Tuning an antibody Fv against holo-ACP synthase

The target is holo-ACP synthase from Elusimicrobia bacterium UBA7019, or possibly one domain of it: MNIGIDIEEIKRFQKLLKDKNFIELVFSRDEIEYCSSKKKNAVQHFAVRFAGKEAVWKAINKSKKLVITDISFKNSVLGKPEVYIKGKKASYIDISFSHNKTTVVAVAVSSK

The starting binder is an antibody Fv with these heavy and light variable domains: VH: EVQLQQSGTVLARPGTSVKMSCKASGYDFEDKFMHWVKQRPGQGLEWIGSIIPELDLTNYKQKFKGKAKLTAVTSASTAYMEVNSLTNEDSAVYYCTRMDSDVGLDYWGQGTLVTVSA VL: DIQMTQTTSSLSASLGDRVTIGCRASQDISNRLNWYQQKPDGAVRLLIYYVDKLQSGVPSRFSGSGSGTHFSLTISNLEQEDIGTYFCHQEGPRTSTFGSGTKLEIK

Modelled complex:
């Protein structure tokens, strides 16, 4: 069992998300659609997914030669975030997101 | 005015590594991607990869993964590229160039010549 | 993998001529197409971005056109300073690809 955690300041992303190249490099089309739909709250939703990508990367070990841009998230029918690696669902990884007014945090746990 | 000043010519032996620098001025260094481009003698331009200095986030062309390493020191407004396990195929001019997301690669360094010979 | 093809590797023209350099993408690139000039001394500058937008400081005798997979750079009233190699460039979020270049010489 491997664990990864990452914390990010929300304000850090306010300027970065004005950069179209940054958004398209880091986030999947599905993530962009989901996060953008949150309007005023879009920034925190992008920030926590970036933290999630870092957390998953830390959890699944560098020997797999992954980069954080290979990692994406989709919500299940029940609204829970599910992890995708290079477009494939990674059921062996659990992810949890949390935030306050200024900060987001993500925790990833891998059974492998 | 935006300027990208690159480090000087390198003469290197096969199997060694080289680390070159790109010092930026005239803009907020952490706000833009820095890209790196290779040009072999008599050949065209080949994109290597990019870095977002604020996040230390890198993206590489597949053939350069593990071969090139991009880093940045925001306090010094300087980007670096290290090329390892040098061979004759690595002899080239290497450019750093700034990406403006609304425009493109709008400012280029003068290039760093790397020559690899036994 | 997107390939950018410039079938003309070198081109010779006279001062005052109108010159057109072509570029073809292996697939639709959503008009994310730029043109760069490399002078004989190695200096590179952006000329045209997003197919047809002129970069600040670039003479208006440079223009771009095209869409989809076929693109062109046109230089009207060719001047001595226009000697160099011209590259088209596909700008993508995860990769970028330069064409092989077209060397322009003046005779």
């Amino acid at each position: 069992m491997n664990i990864g955690i990452d914390i990010e300041e929300i304000k850090r992303f306010q300027k970065l998300l004005k950069d179209k190249n940054f958004i398209e490099l880091v986030f999947s089309r599905d993530e962009i659609e989901y996060c953008s739909s949150k309007k005023k709250n879009a920034v925190q939703h992008f920030a926590v997914r970036f933290a999630g990508k870092e957390a998953v990367w830390k959890a699944i070990n560098k020997s797999k030669k992954l980069v954080i841009t290979d990692i994406s998230f989709k919500n299940s029918v029940l609204g829970k975030p599910e992890v995708y690696i290079k477009g494939k669902k990674a059921s062996y990884i659990d992810i949890s997101f949390s935030h306050n007014k200024t900060t987001v945090v993500a925790v990833a746990v891998s059974s492998k | 005015e935006v300027q990208l000043q690159q480090s000087g010519t390198v003469l290197a032996r096969p199997g060694t590594s080289v680390k070159m620098s790109c010092k930026a001025s005239g803009y907020d260094f952490e706000d833009k991607f820095m890209h790196w481009v290779k040009q072999r003698p008599g050949q065209g331009l080949e994109w290597i990869g990019s870095i977002i200095p604020e996040l230390d986030l890198t993206n590489y062309k597949q053939k350069f993964k593990g071969k090139a390493k991009l880093t940045a020191v925001t306090s010094a407004s300087t980007a670096y590229m290290e090329v390892n396990s040098l061979t004759n195929e690595d002899s080239a001019v290497y450019y750093c160039t700034r990406m403006d997301s609304d425009v493109g690669l709008d400012y280029w360094g003068q290039g760093t010549l790397v020559t690899v010979s036994a | 993998d997107i390939q950018m093809t410039q079938t003309t590797s070198s081109l010779s023209a006279s001062l005052g001529d109108r010159v057109t350099i072509g570029c073809r993408a292996s697939q639709d690139i959503s008009n994310r197409l730029n043109w760069y000039q490399q002078k004989p001394d190695g200096a590179v500058r952006l000329l045209i971005y997003y197919v047809d937008k002129l970069q600040s400081g670039v003479p208006s005798r440079f223009s771009g056109s095209g869409s989809g997979t076929h693109f062109s750079l046109t230089i009207s009233n060719l001047e001595q300073e226009d000697i160099g190699t011209y590259f088209c460039h596909q700008e993508g979020p995860r990769t970028s690809t330069f064409g092989s270049g077209t060397k322009l010489e003046i005779k």

The site is mostly helical. It offers a hydrophobic surface made of target Phe13, Leu16, Phe22, Leu25, Val26, Phe50 and Ile68, along with charged and polar residues including Arg12, Lys15, Asp19, Asn21 and Glu24. Binder residues are labelled heavy or light and numbered sequentially along each chain, not by an antibody scheme.

All structures and binding changes described here are a computer model's predictions, not laboratory observations. Each candidate makes one replacement in the running best, initially the starting design, and is compared with it.

Is light Ser30→Gly a gain or a loss for binding, in your view? Seemingly neither: the prediction is a wash. This CDR-L1 position makes no lasting contact with the target as serine or as glycine, which may be why the side chain is dispensable. The nearby salt bridge from light Arg32 to target Glu24 disappears, though without evident cost. The starting design remains the running best.

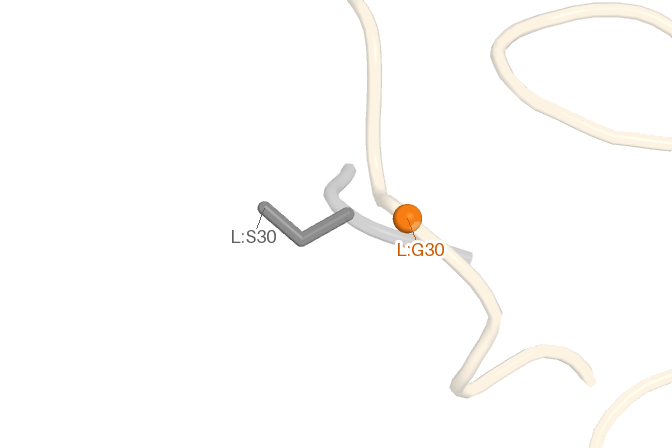
Light Ser30→Gly is shown with the old side chain gray and the new one orange; target residues, blue in close-ups, are too distant to appear here. The close-ups each come from a single predicted structure, whose polar contacts are dashed; the discussion ignores those that don't recur across predictions.

True or false: heavy Phe33→Tyr strengthens binding? False; predicted binding gets weaker. In CDR-H1, the phenylalanine lies against target Asn21, Phe22 and Leu25. The tyrosine version cannot be placed reliably, so its contacts are unknown. One plausible reading is that the added hydroxyl finds neither room nor a partner in this largely nonpolar spot.

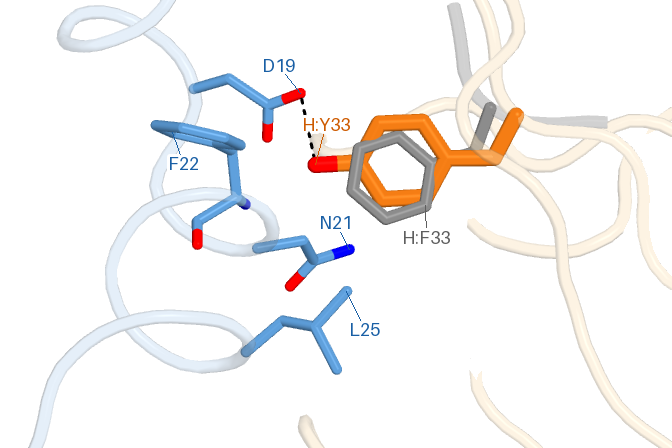
Heavy Phe33→Tyr is shown with target Asp19, Asn21, Phe22 and Leu25.

Would you expect light Arg32→Glu to help this binder engage the target? No, it is predicted to hinder engagement severely. The CDR-L1 arginine forms a salt bridge with target Glu24. No dependable structure emerges for the replacement, but setting one acid opposite another probably causes repulsion. Since light Ser30→Gly loses the same bridge harmlessly, the reversed charge may matter more than the missing bridge.

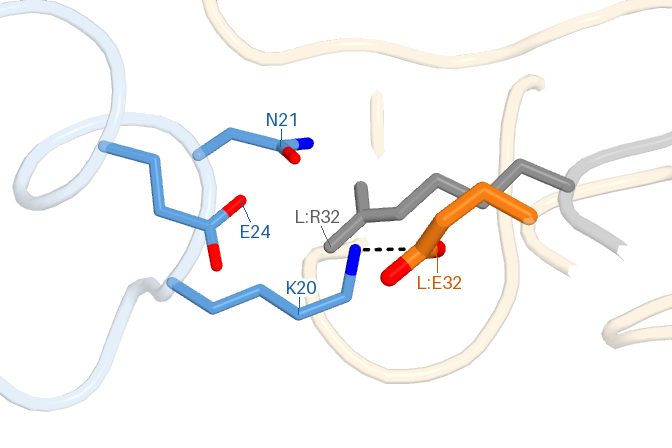
Light Arg32→Glu is shown with target Lys20, Asn21 and Glu24.

Would heavy Leu55→Tyr be a step backward? Yes, modelled binding worsens. This CDR-H2 leucine nestles among target Leu16, Phe22 and Phe50. Where the tyrosine would sit is uncertain, but its longer, rigid, polar-tipped side chain may suit that hydrophobic cluster less well.

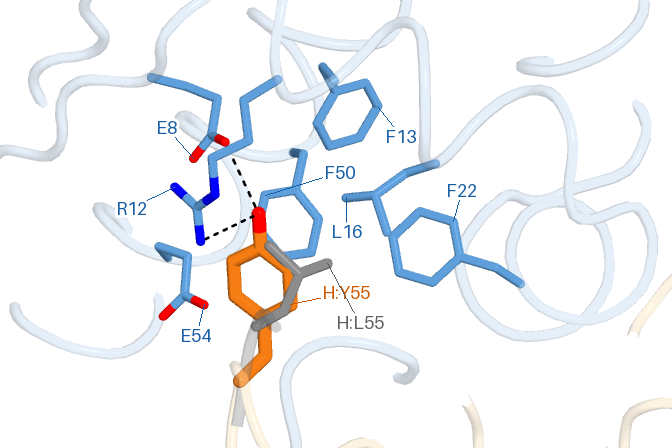
Heavy Leu55→Tyr is shown amid target residues including Phe13, Leu16, Phe22 and Phe50.

Does heavy Phe33→Ile make this a better binder? No, a far worse one by prediction. The model cannot say with confidence what replaces the ring's contacts with target Asn21, Phe22 and Leu25. Isoleucine is hydrophobic too, but shorter and branched near the backbone. Together with the tyrosine result, this suggests that the position needs a flat ring without a polar tip.

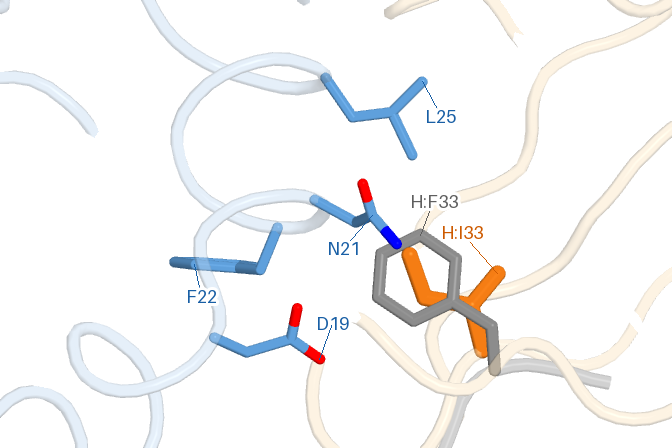
Heavy Phe33→Ile appears beside target Asp19, Asn21, Phe22 and Leu25.

How would you evaluate the effect of heavy Leu57→Phe on affinity? Computed affinity decreases. The leucine, in CDR-H2, rests against target Ile68, while the phenylalanine has no trustworthy placement. Both are nonpolar, so size or shape is the likelier problem.

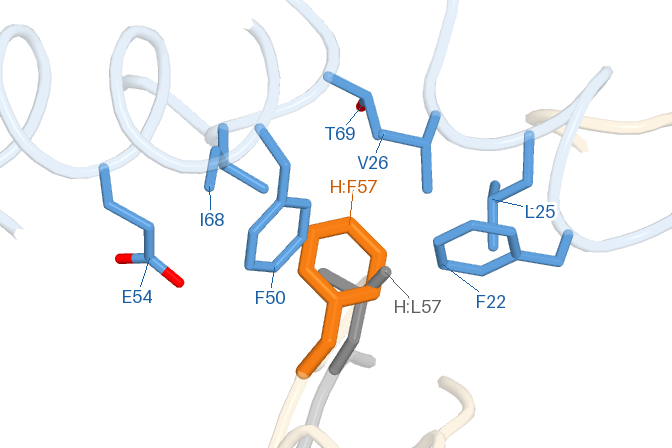
Heavy Leu57→Phe is shown with target residues including Phe22, Leu25, Val26, Phe50 and Ile68.

Would you call heavy Ile52→Ser a gain or a loss for binding? A large loss, according to the model. This CDR-H2 isoleucine touches the ring of target Phe22. The serine version gives no reliable arrangement, but a small polar side chain presumably leaves that hydrophobic surface poorly covered.

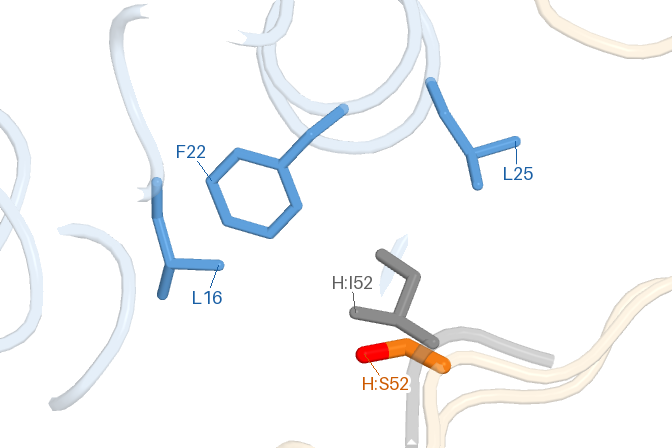
Heavy Ile52→Ser is shown with target Leu16, Phe22 and Leu25.

Is it true that heavy Ser101→His strengthens binding? No; binding is predicted to weaken. The CDR-H3 serine sits against target Asn21. The histidine's position is unresolved, though its ring may be too bulky for a place where serine fits. The running best is still the starting design.

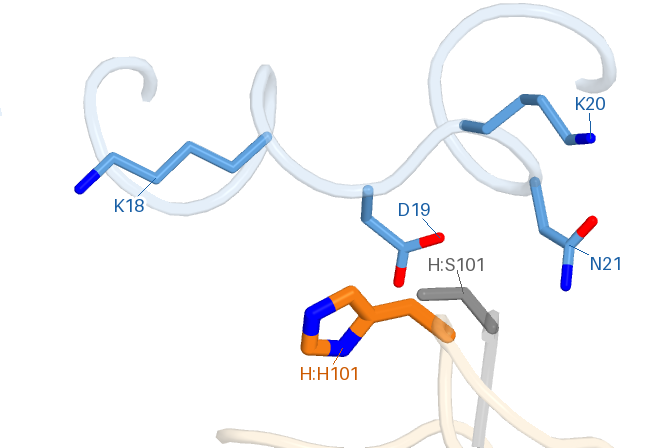
Heavy Ser101→His is shown with target Lys18, Asp19, Lys20 and Asn21.

Would you expect heavy Asp31→Gln to help the binder engage? Yes, the prediction is that it helps. The CDR-H1 aspartate lies against target Lys15 and forms a salt bridge with it. Glutamine gives up that charge pair, keeps touching Lys15 and also reaches target Leu16.

The neighbours adjust as well: heavy Ile52 trades target Phe22 for Leu16, heavy Leu55 adds target Phe13, and heavy Leu57 adds target Phe22. A longer, neutral side chain seems to allow broader hydrophobic contact that outweighs the salt bridge. This candidate becomes the running best.

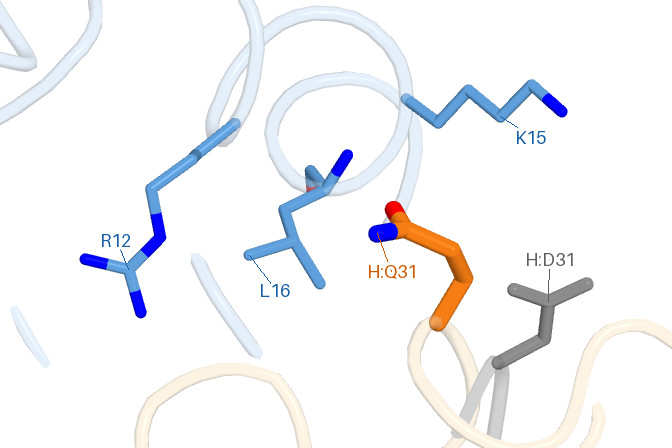
Heavy Asp31→Gln is shown with target Arg12, Lys15 and Leu16.

With heavy Gln31 in place, would heavy Leu55→Tyr be a step backward? Yes, predicted binding worsens again. The leucine now contacts target Phe13, Leu16, Phe22 and Phe50. Tyrosine lets go of Phe22, keeps the others and reaches target Glu8, forming a hydrogen bond with it.

Meanwhile heavy Glu30 gains a salt bridge with target Arg12, but heavy Glu54 loses its backbone hydrogen bond to that arginine and its contact with target Leu16. The new polar interactions apparently do not repay the disturbed fit, and leucine stays.

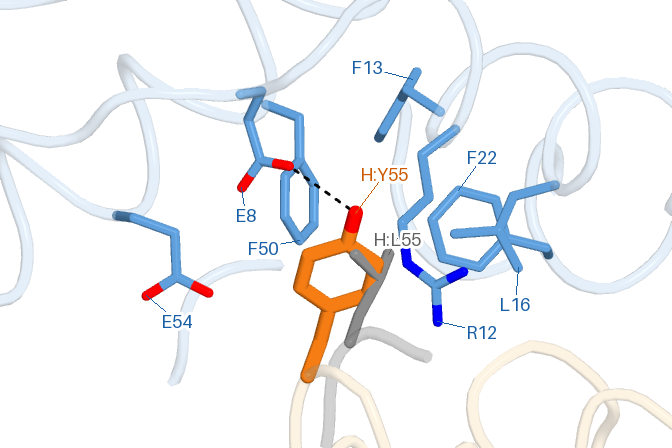
Heavy Leu55→Tyr is shown with target residues including Glu8, Arg12, Phe13, Leu16, Phe22 and Phe50.

Does heavy Ser101→Asn make a better binder? No, the model rates it worse. In the running best, the serine lies against target Asp19, and asparagine does the same, so the local contacts do not explain the result. Elsewhere, heavy Leu57 loses touch with target Phe22. With histidine also unfavorable, a preference for a small residue is a reasonable inference.

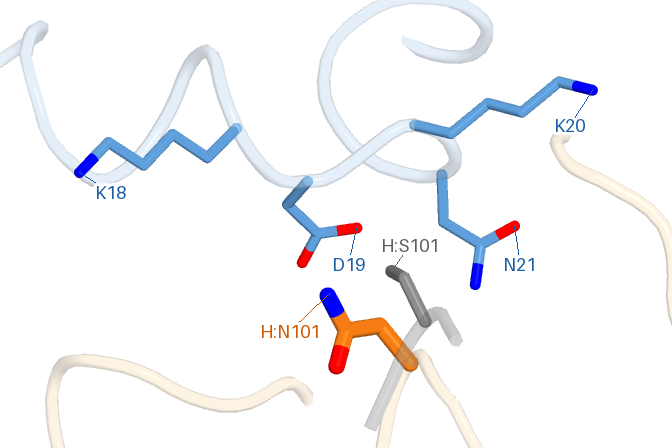
Heavy Ser101→Asn appears beside target Lys18, Asp19, Lys20 and Asn21.

What effect does heavy Asn59→Leu have on affinity? Predicted affinity falls sharply. The CDR-H2 asparagine contacts target Leu25, which might seem a natural partner for another leucine, yet this candidate yields no convincing bound structure. Asparagine's flat, polar amide may fit better or support the binder's own loop, but the known contact does not settle why.

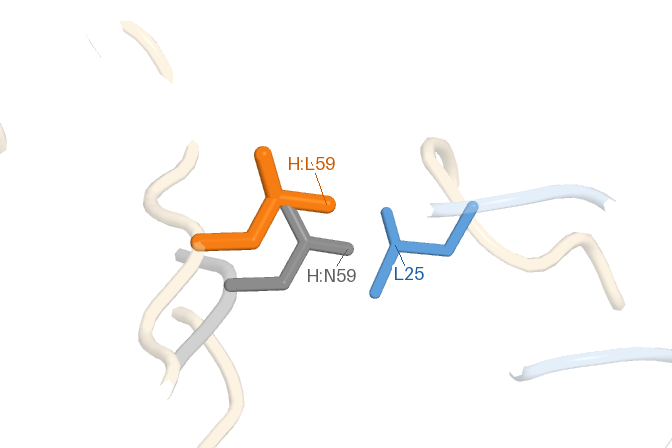
Heavy Asn59→Leu is shown with target Leu25.

In your view, is light Arg94→Lys a gain or a loss for binding? A gain, as modelled. In the running best, this CDR-L3 arginine leans on target Leu25 and donates a hydrogen bond to its backbone. Lysine keeps the packing and the positive charge but drops the hydrogen bond. The contacts alone do not account for the improvement; perhaps the slimmer side chain is easier to accommodate. Light Lys94 joins heavy Gln31 in the running best.

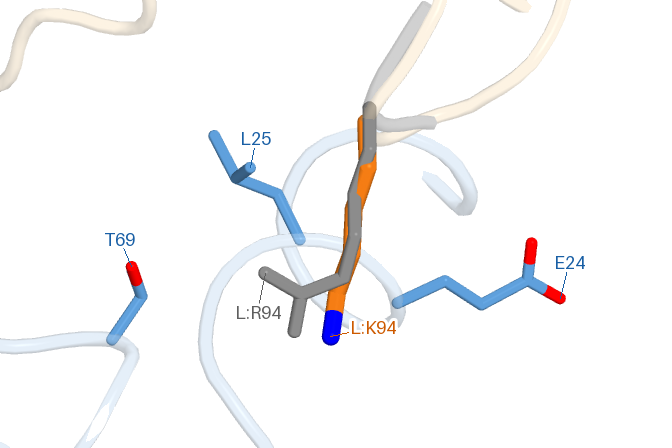
Light Arg94→Lys is shown with target Glu24, Leu25 and Thr69.

True or false: heavy Gln31→Tyr strengthens binding? True, computed binding improves. Tyrosine touches target Lys15 and Leu16, just as glutamine does, and the gain comes despite the loss of a hydrogen bond from heavy Ser101 to target Asp19. The ring probably offers a broader surface to the leucine and to the lysine's hydrocarbon stem, which would fit the progression from aspartate through glutamine to tyrosine. This candidate takes over as the running best.

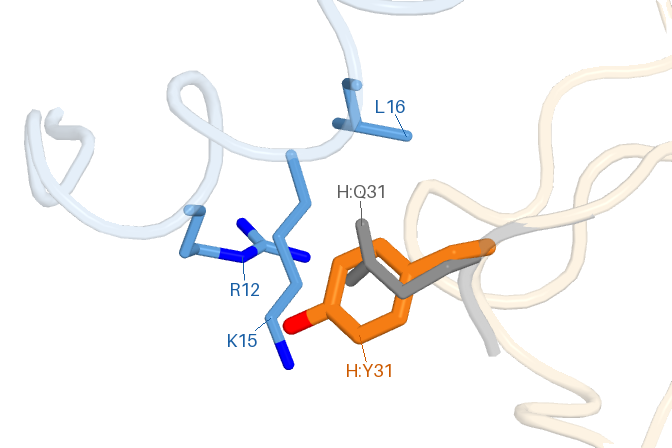
Heavy Gln31→Tyr appears beside target Arg12, Lys15 and Leu16.

Would you expect light Glu91→Ser to help engagement? No, predicted engagement seems about the same. The CDR-L3 glutamate forms a hydrogen bond with target Asn21, which the shorter serine only grazes. That bond may bring little net benefit, perhaps because a charged group must shed water to make it. The replacement is not carried forward.

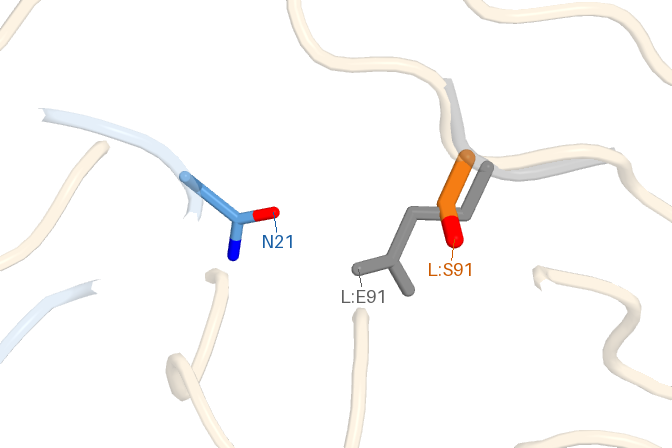
Light Glu91→Ser is shown with target Asn21.

The best design overall carries heavy Asp31→Tyr + light Arg94→Lys. It is predicted to bind far better than the starting design, with moderate confidence in the modelled interface.

Its sequences are: VH: EVQLQQSGTVLARPGTSVKMSCKASGYDFEYKFMHWVKQRPGQGLEWIGSIIPELDLTNYKQKFKGKAKLTAVTSASTAYMEVNSLTNEDSAVYYCTRMDSDVGLDYWGQGTLVTVSA VL: DIQMTQTTSSLSASLGDRVTIGCRASQDISNRLNWYQQKPDGAVRLLIYYVDKLQSGVPSRFSGSGSGTHFSLTISNLEQEDIGTYFCHQEGPKTSTFGSGTKLEIK

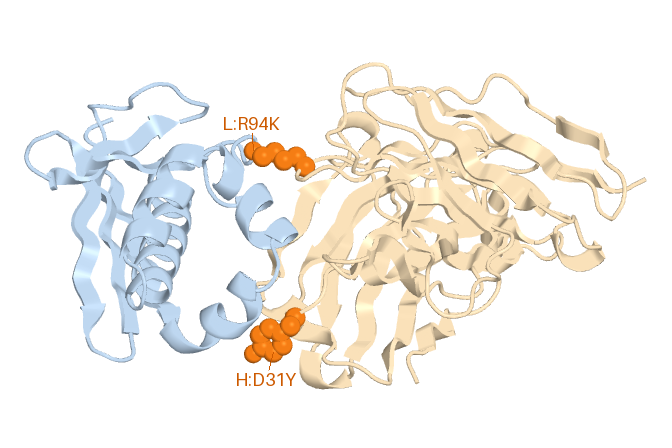
The whole final complex shows the target in pale blue and the binder in pale orange, with side chains that differ from the start as orange spheres.

What, then, does this target want from a binder? The predictions favor closely fitted hydrophobic contact from the heavy chain. That means an unsubstituted ring at heavy Phe33 against target Asn21, Phe22 and Leu25, and aliphatic side chains at heavy Ile52, Leu55 and Leu57, which together cover target Phe13, Leu16, Phe22, Phe50 and Ile68. At heavy position 31 they favor a larger neutral residue over target Lys15 and Leu16, with tyrosine the best of those tried.

Around that core, they favor a small serine at heavy 101 beside target Asp19, asparagine at heavy 59 and lysine at light 94 against target Leu25, and arginine over glutamate at light 32, opposite target Glu24. Light positions 30 and 91 tolerate the smaller residues tried. The predictions argue against placing an acid opposite target Glu24, putting aromatic rings at heavy 55 or 57, making heavy 52 small and polar, enlarging heavy 101, or assuming that any hydrophobic residue will do at heavy 33 or 59.